I'm walking through a set of variants of one nanobody (VHH, 125 residues) against an anti-sigma factor from Chitinophagaceae, possibly just one domain of it. Numbering simply runs along each chain as shown, so don't expect a standard antibody scheme.

Target sequence: MYNYTPEDLLRFLYHEMNVEDARSLESELSRDWSLREKLAVLKSAQERLNGAMESPRTEVVLNILKYAAATSAQNA
Starting nanobody: QVQLQESGGGLVQAGGSLRLSCAASGRTDLLSLMGWFRQAPGKEREFVAAINLDGGSTKYVDSVKGRFTISRDNSKNTVYLEMNSLKPEDTAVYYCGAKFSSSLNDLEAGSFPYWGQGTQVTVSS

Modelled complex:
Amino acid sequence: MYNYTPEDLLRFLYHEMNVEDARSLESELSRDWSLREKLAVLKSAQERLNGAMESPRTEVVLNILKYAAATSAQNA
Amino acid sequence: QVQLQESGGGLVQAGGSLRLSCAASGRTDLLSLMGWFRQAPGKEREFVAAINLDGGSTKYVDSVKGRFTISRDNSKNTVYLEMNSLKPEDTAVYYCGAKFSSSLNDLEAGSFPYWGQGTQVTVSS
């Protein structure tokens, strides 16, 4: 089933996802309100993080946002 | 739910100018990229221009570089395509598209989940 993890959404936001997977996620986002809300939380966190850091390494950003998403979203 | 509405198409003489607009409404806060495509009769929909709504970076197909300019308004809900030095080969239905990724690396029409109804641009010789 199309259960996207917070890591998947973060890879999407930071352009780390391959083209095929990104297109699949684009399509699912257009159909799935709950998934859009999860993306909205992560995008808001990304915007706050970008304001505090210049040119952060992608790995560092992914780890920080993954932790934040896990504590604010019901992942497990 | 996102709706896109194009406007500004019409008939113009070769060498003339038009400005297309695309207004996005509904839940637009997650849209990160908007662009313009065009489709002439009997041809596939072709990428024309795109703009990253977060950073303002743009990309154009080579055939329109220097003649077309994509821009956005301050609210990021409306994008424009200023078309100058129009040629008969620019004749097409112009479609506005929008997507969630801000990446300019995949601008194939199939990567866009949202589309407008299209606006006709006709350039007479």

Every structure and every effect here is computed with a structure prediction model, not measured. Whether any of these designs really binds is unknown.

In the starting model, the nanobody sits mostly against the target's helices, plus H15 in a loop. CDR3 does most of the work. The binder's F100 is the centerpiece, touching the target's F12, E26, L29, S30 and R36. Beside it, K99 lies against E26, S101 touches F12, and S102 and S103 both hydrogen-bond to H15. The backbones of F100 and S101 also hydrogen-bond to E26. Further along, D106 forms a salt bridge with R23, E108 and S111 touch R23, and P113 and Y114 rest on S30. The other loops add R27 (salt bridge with E37), L30 (against R36 and A40), S32 (hydrogen bond to K43) and, from CDR2, D54 (salt bridge with K43).

Each variant is compared with the baseline, meaning the best design so far. Try guessing each one from the swaps before reading on.

The first variant has L to R at position 30, S to D at 101 and E to D at 108. Owing to these three swaps, the complex is predicted to weaken severely. In the baseline, L30 sits on the target's R36 and A40, S101 on F12, and E108 on R23; the variant has no reliable pose in which to trace those contacts. A likely contributor is charge, since R30 would put a positive side chain beside the target's positive R36. The baseline stays as it was.

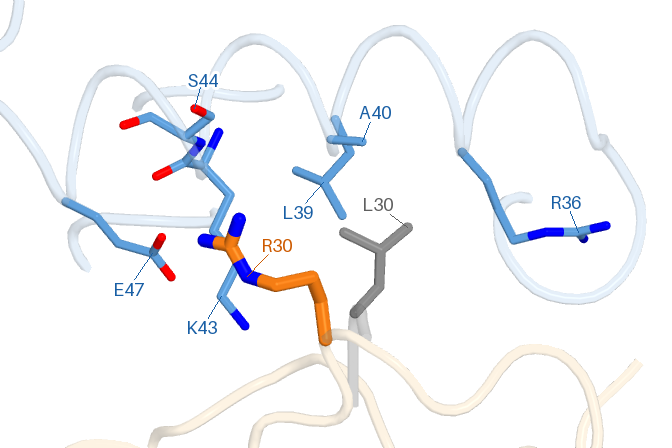
Close-up of L to R at position 30, drawn on the earlier design's pose, with the old side chain in gray, the new one in orange and target residues including R36, L39, A40 and K43 in blue. Only one of the repeated predictions is pictured each time, with dashes for its possible hydrogen bonds; some don't hold up in repeat predictions, and the text doesn't count them.

Next: K to P at position 99, S to N at 102, Y to E at 114. My annotation: probably a much worse binder. Before the swaps, K99 lies against the target's E26, S102 hydrogen-bonds to H15 and Y114 rests on S30. Afterwards the model no longer commits to a binding pose. One plausible reason is that P99 gives up a positive charge next to the acidic E26. The baseline is unchanged.

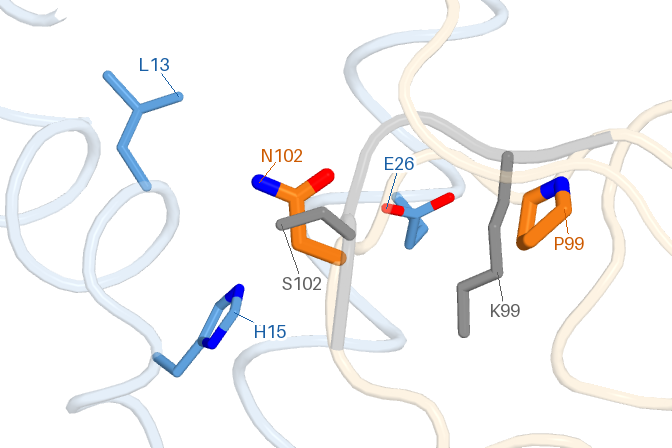
Close-up of S to N at position 102 and K to P at position 99, drawn on the earlier design's pose, with the target's L13, H15 and E26.

This variant carries S to D at position 102 and S to G at 103. Its predicted affinity, set against the baseline, comes out behind, by a clear margin though not a collapse. Both serines face the target's H15: S102 through a hydrogen bond, S103 through its backbone and direct contact. The new pose can't be trusted, so the fate of those contacts is unknown. D102 is still polar and G103 still has a backbone, so the old contacts alone don't explain the drop. Neither swap is kept.

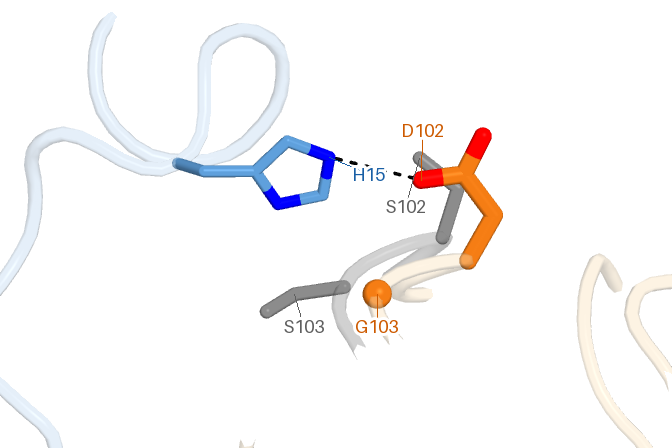
Close-up of S to D at position 102 and S to G at position 103, with the target's H15.

Now K to R at position 99 with S to N at 101. Owing to this pair, the complex is predicted to strengthen. R99 still lies against the target's E26, and N101 still touches F12 while its backbone hydrogen-bonds to E26. Elsewhere, the binder's P113 picks up a contact with E26. Both swaps conserve the character of the original residue, positive at 99 and small and polar at 101, which probably lets the contacts carry over. R99 and N101 go into the new baseline together, so I can't split the credit.

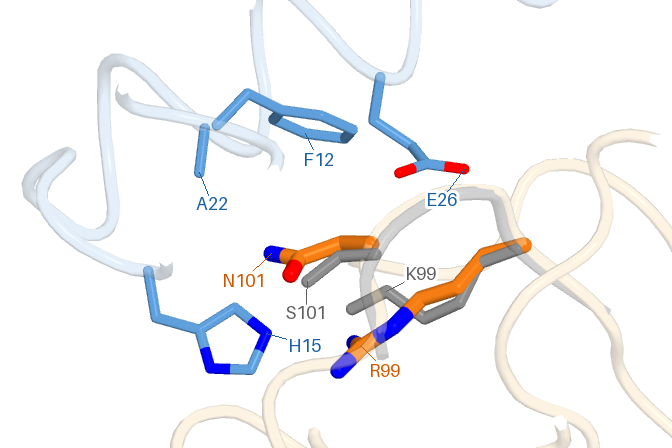
Close-up of S to N at position 101 and K to R at position 99, with the target's F12, H15, A22 and E26.

On that baseline, the next variant has N to L at position 101 and S to H at 103. Annotation: probably a much worse binder. N101 had been touching the target's F12, with its backbone bonded to E26, and S103 had been against H15. The variant leaves no dependable pose to compare. H is considerably bulkier than S, so crowding near H15 may be part of it, but the N to L swap could matter just as much. The baseline holds.

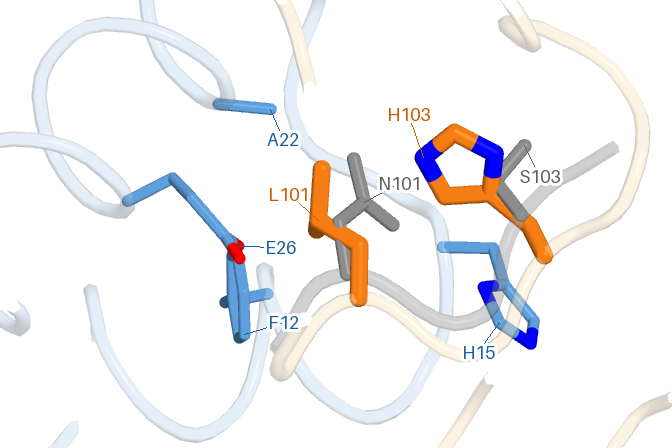
Close-up of N to L at position 101 and S to H at position 103, with the target's F12, H15, A22 and E26.

Then R to Q at position 99 and S to T at 111. The predicted affinity of this variant, set against the baseline, comes out far behind. R99 had been lying on the target's E26 and S111 on R23; neither contact can be read from the new model, which is too uncertain. Q is polar but uncharged, so losing the attraction to acidic E26 is a reasonable suspect. R99 and S111 stay.

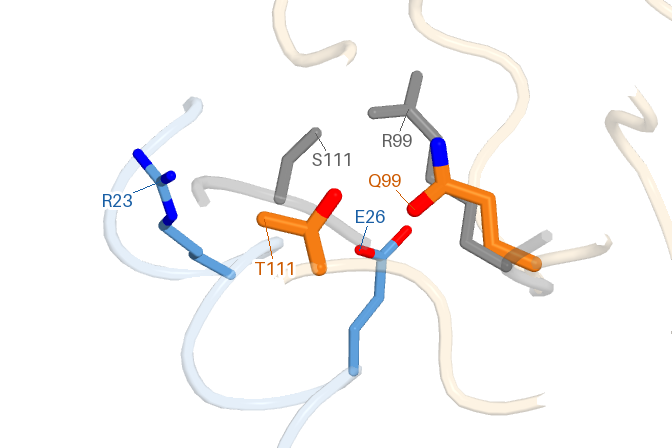
Close-up of S to T at position 111 and R to Q at position 99, with the target's R23 and E26.

Next up, N to H at position 101 and D to S at 106. Owing to these swaps, the complex is predicted to weaken drastically. In the baseline, D106 touches the target's V19 and holds a salt bridge with R23, while N101 covers F12 and bonds to E26 through its backbone. The variant's placement is unreliable. S106 has no charge, so it can't form that salt bridge, which probably hurts. The baseline doesn't move.

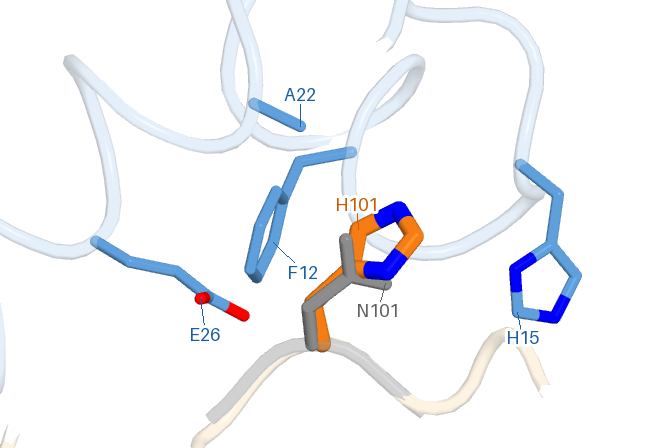
Close-up of N to H at position 101, with the target's F12, H15, A22 and E26.

The following variant combines E to F at position 108 with S to R at 111. Annotation: probably a far worse binder. In the baseline, E108 only grazes the target's R23, while S111 makes proper contact with it. With both swaps, the predicted arrangement becomes too doubtful to read. R111 would place one positive side chain near another, so repulsion from R23 is a fair guess. Both swaps are dropped.

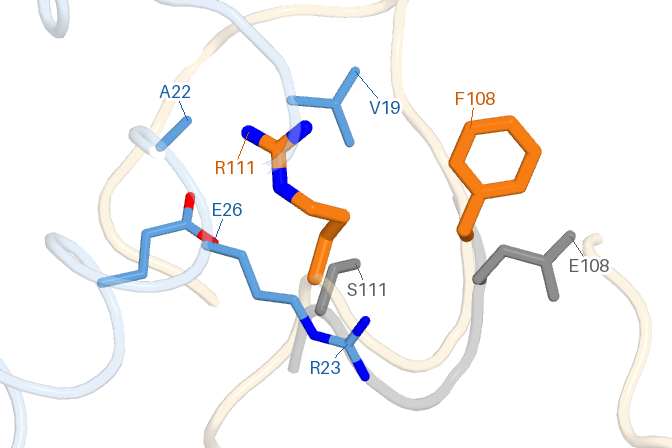
Close-up of S to R at position 111 and E to F at position 108, with the target's V19, A22, R23 and E26.

Here we have R to G at position 99 and N to K at 101. The predicted affinity of this variant, compared with the baseline, comes out far behind. R99 had been resting on the target's E26, and N101 on F12 with a backbone bond to E26. There's no trustworthy pose after the swaps. G99 has no side chain to reach E26 with, which likely contributes. The baseline still has R99 and N101.

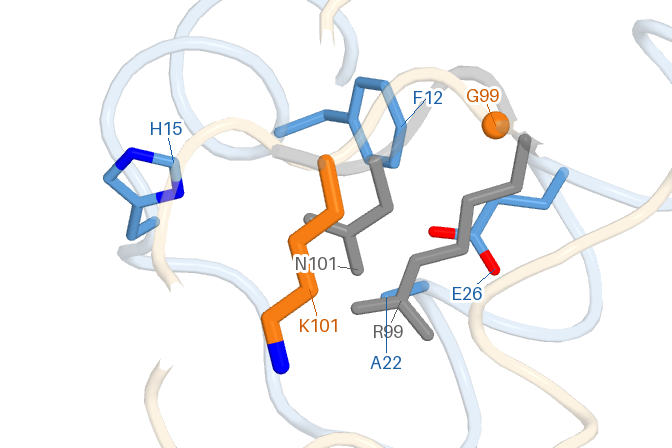
Close-up of N to K at position 101 and R to G at position 99, with the target's F12, H15, A22 and E26.

Three swaps this time: S to A at position 103, G to D at 110 and S to A at 111. Owing to them, the complex is predicted to strengthen. The listed contacts hardly change: A103 keeps its touch and its backbone hydrogen bond to the target's H15, D110 grazes R23 just as G110 did, and A111 still rests on R23. The contacts therefore show that the swaps are tolerated, not why the prediction improves. A103, D110 and A111 all join the baseline.

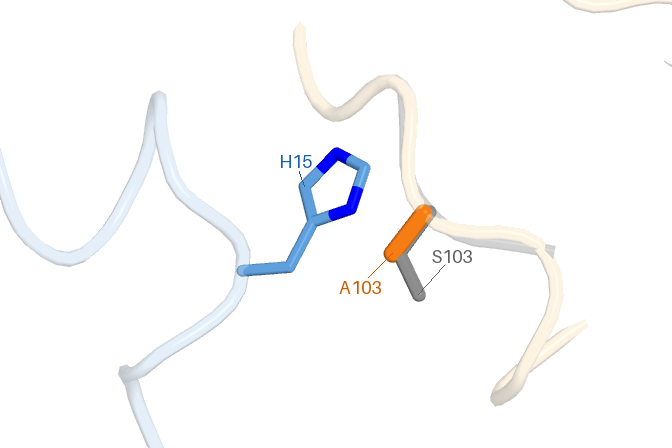
Close-up of S to A at position 103, with the target's H15.

On the updated baseline, the next variant has N to R at position 101 and A to P at 111. Annotation: probably a much worse binder. N101 had its contact with the target's F12 and backbone bond to E26, and A111 sat against R23. The model loses its grip on the pose here. R is much longer than N and charged, so it may simply not suit the spot beside F12. Neither swap carries forward.

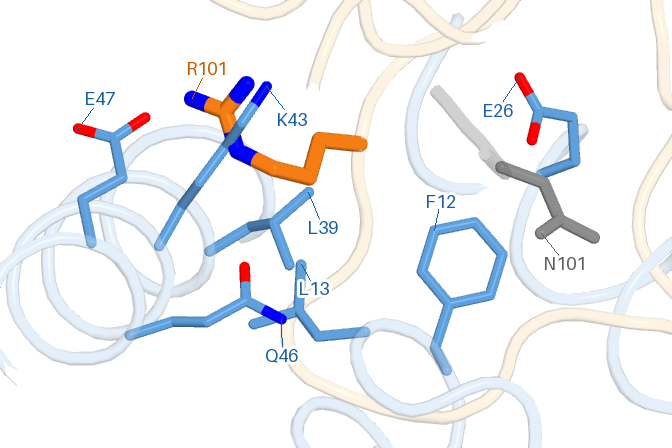
Close-up of N to R at position 101, drawn on the earlier design's pose, with target residues including F12, L13, E26 and K43.

Another triple: R to Y at position 99, F to N at 100 and D to S at 106. The predicted affinity of this variant, against the baseline, comes out far behind. The swaps hit the contact with the target's E26, the broad F100 surface over F12, E26, L29, S30 and R36, and the salt bridge to R23. No credible pose remains. N100 is small and polar where a large aromatic had been, probably a serious loss, though it isn't tested alone. The baseline stands.

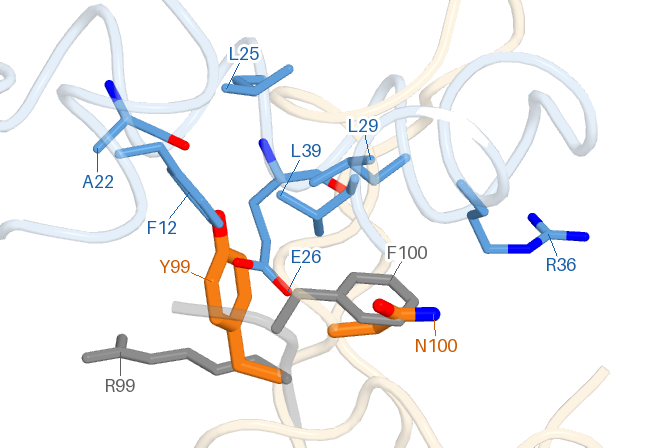
Close-up of F to N at position 100 and R to Y at position 99, drawn on the earlier design's pose, with target residues including F12, E26, L29 and R36.

Next, F to W at position 100, A to Y at 103 and P to A at 113. Owing to this trio, the complex is predicted to weaken badly. F100 had its wide contact surface, A103 sat against the target's H15, and P113 touched E26 and S30. The new pose is too uncertain to interpret. W100 is still aromatic, so my suspicion leans toward Y103, a far larger side chain than A beside H15. All three revert.

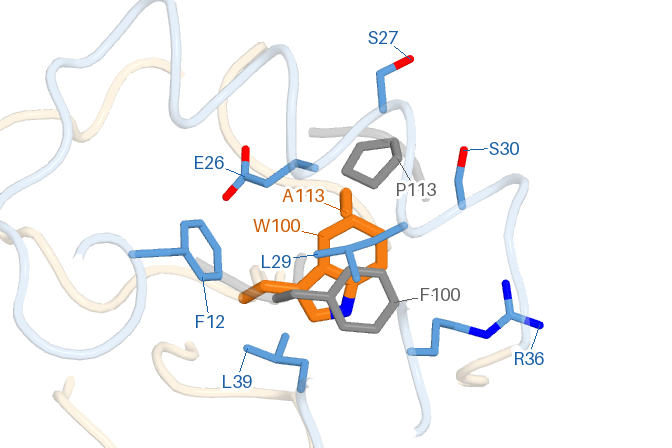
Close-up of F to W at position 100 and P to A at position 113, with target residues including F12, E26, L29, S30 and R36.

Now S to G at position 32 and F to Y at 100. Annotation: probably a better binder. G32 merely grazes the target's K43, where S32 had a hydrogen bond, but the backbone of the binder's L31 now bonds to K43. Y100 keeps F12, E26, L29, R36 and the backbone bond to E26, while losing S30. A111 also loses its contact with R23. Y100 retains the aromatic ring, which likely preserves most of that surface, but the mixed gains and losses don't fully explain the improvement. G32 and Y100 enter the baseline.

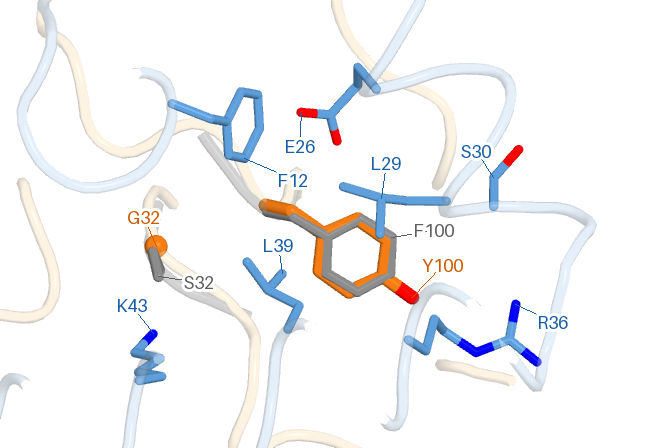
Close-up of F to Y at position 100 and S to G at position 32, with target residues including F12, E26, L29, R36 and K43.

With that baseline, try L to R at position 30 and G to T at 32. The predicted affinity of this variant, set against the baseline, comes out far behind. L30 now touches the target's R36, L39 and A40, and its backbone hydrogen-bonds to K43; G32 only grazes K43. The swaps leave no pose worth trusting. As before, a positive R30 facing R36 and K43 is a likely problem. L30 and G32 remain.

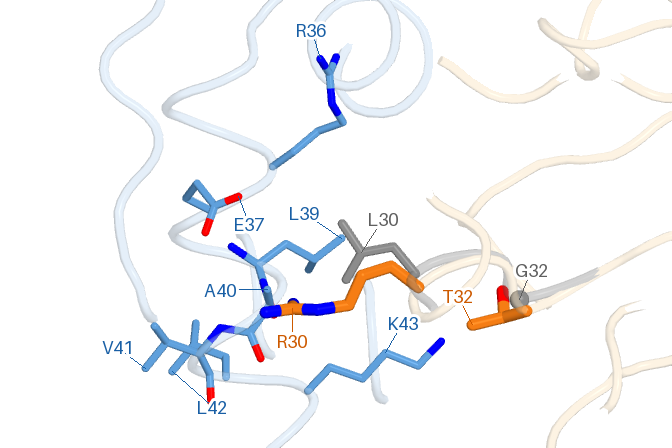
Close-up of L to R at position 30 and G to T at position 32, drawn on the earlier design's pose, with target residues including R36, L39, A40 and K43.

A gentler-looking pair: L to M at position 30 and A to S at 111. Owing to these swaps, the complex is predicted to weaken, clearly but not drastically. This time the contacts are readable. M30 keeps the target's L39 and A40 but loses R36 and the backbone bond to K43. S111 rests on R23, where A111 only grazed R23 and E26. The losses at position 30 probably outweigh that gain. The baseline keeps L30 and A111.

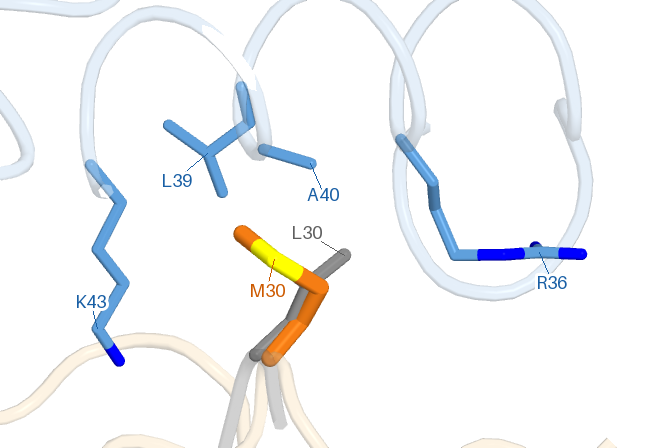
Close-up of L to M at position 30, with the target's R36, L39, A40 and K43.

Lastly, R to A at position 27, Y to L at 100 and Y to R at 114. Annotation: probably a far worse binder. R27 had a salt bridge with the target's E37, Y100 its broad surface and Y114 a contact with S30. The model can't settle on a pose. A27 has no charge to pair with E37, a plausible part of the damage, while L100 also gives up the aromatic ring. None of the three is kept.

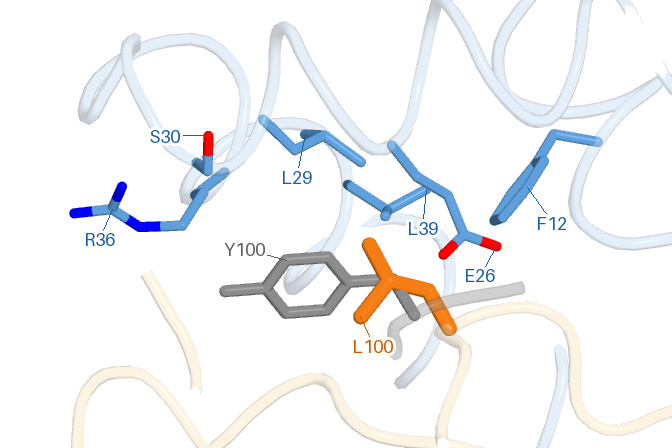
Close-up of Y to L at position 100, with target residues including F12, E26, L29, S30 and R36.

So the overall best is the baseline with G32, R99, Y100, N101, A103, D110 and A111. It is predicted to be far better than the starting design, with a confidently modelled interface.

Final nanobody: QVQLQESGGGLVQAGGSLRLSCAASGRTDLLGLMGWFRQAPGKEREFVAAINLDGGSTKYVDSVKGRFTISRDNSKNTVYLEMNSLKPEDTAVYYCGARYNSALNDLEADAFPYWGQGTQVTVSS

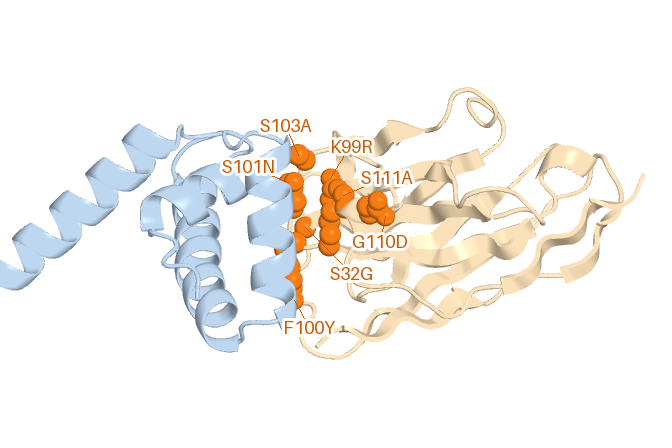
The whole final complex, with the target in pale blue, the binder in pale orange and the side chains that differ from the start as orange spheres.

What does this target want from a binder? Every variant combined swaps, so treat these as patterns, not isolated effects.

The predictions favor a positive side chain at 99, beside the target's E26: K and R both work, while P, Q, G and Y appear only in losing combinations. At 100 they favor F or Y across F12, E26, L29 and R36. N, L and even W turn up in variants that fall far behind, so being aromatic may not be enough. At 101, small and polar (S or N) looks best; D, L, H, K and R all sit in poor combinations.

Near H15, keep S102 and a small residue at 103, where S and A hold up but H and Y don't. G103 also lost, though alongside D102. An acidic D106 suits R23, and both variants with S there fare badly. At 111, S and A are accepted, while T, R and P come with large losses.

In CDR1, the predictions favor oily L30 against R36, L39 and A40, and R27 paired with E37. G32 is fine in the final design. D54 pairs with K43 but was never varied, so its importance is only inferred. P113 and Y114 are best left alone on present evidence.

Above all, avoid placing positive charge against R23 or R36, dropping the charges that pair with R23, E26 and E37, or crowding H15.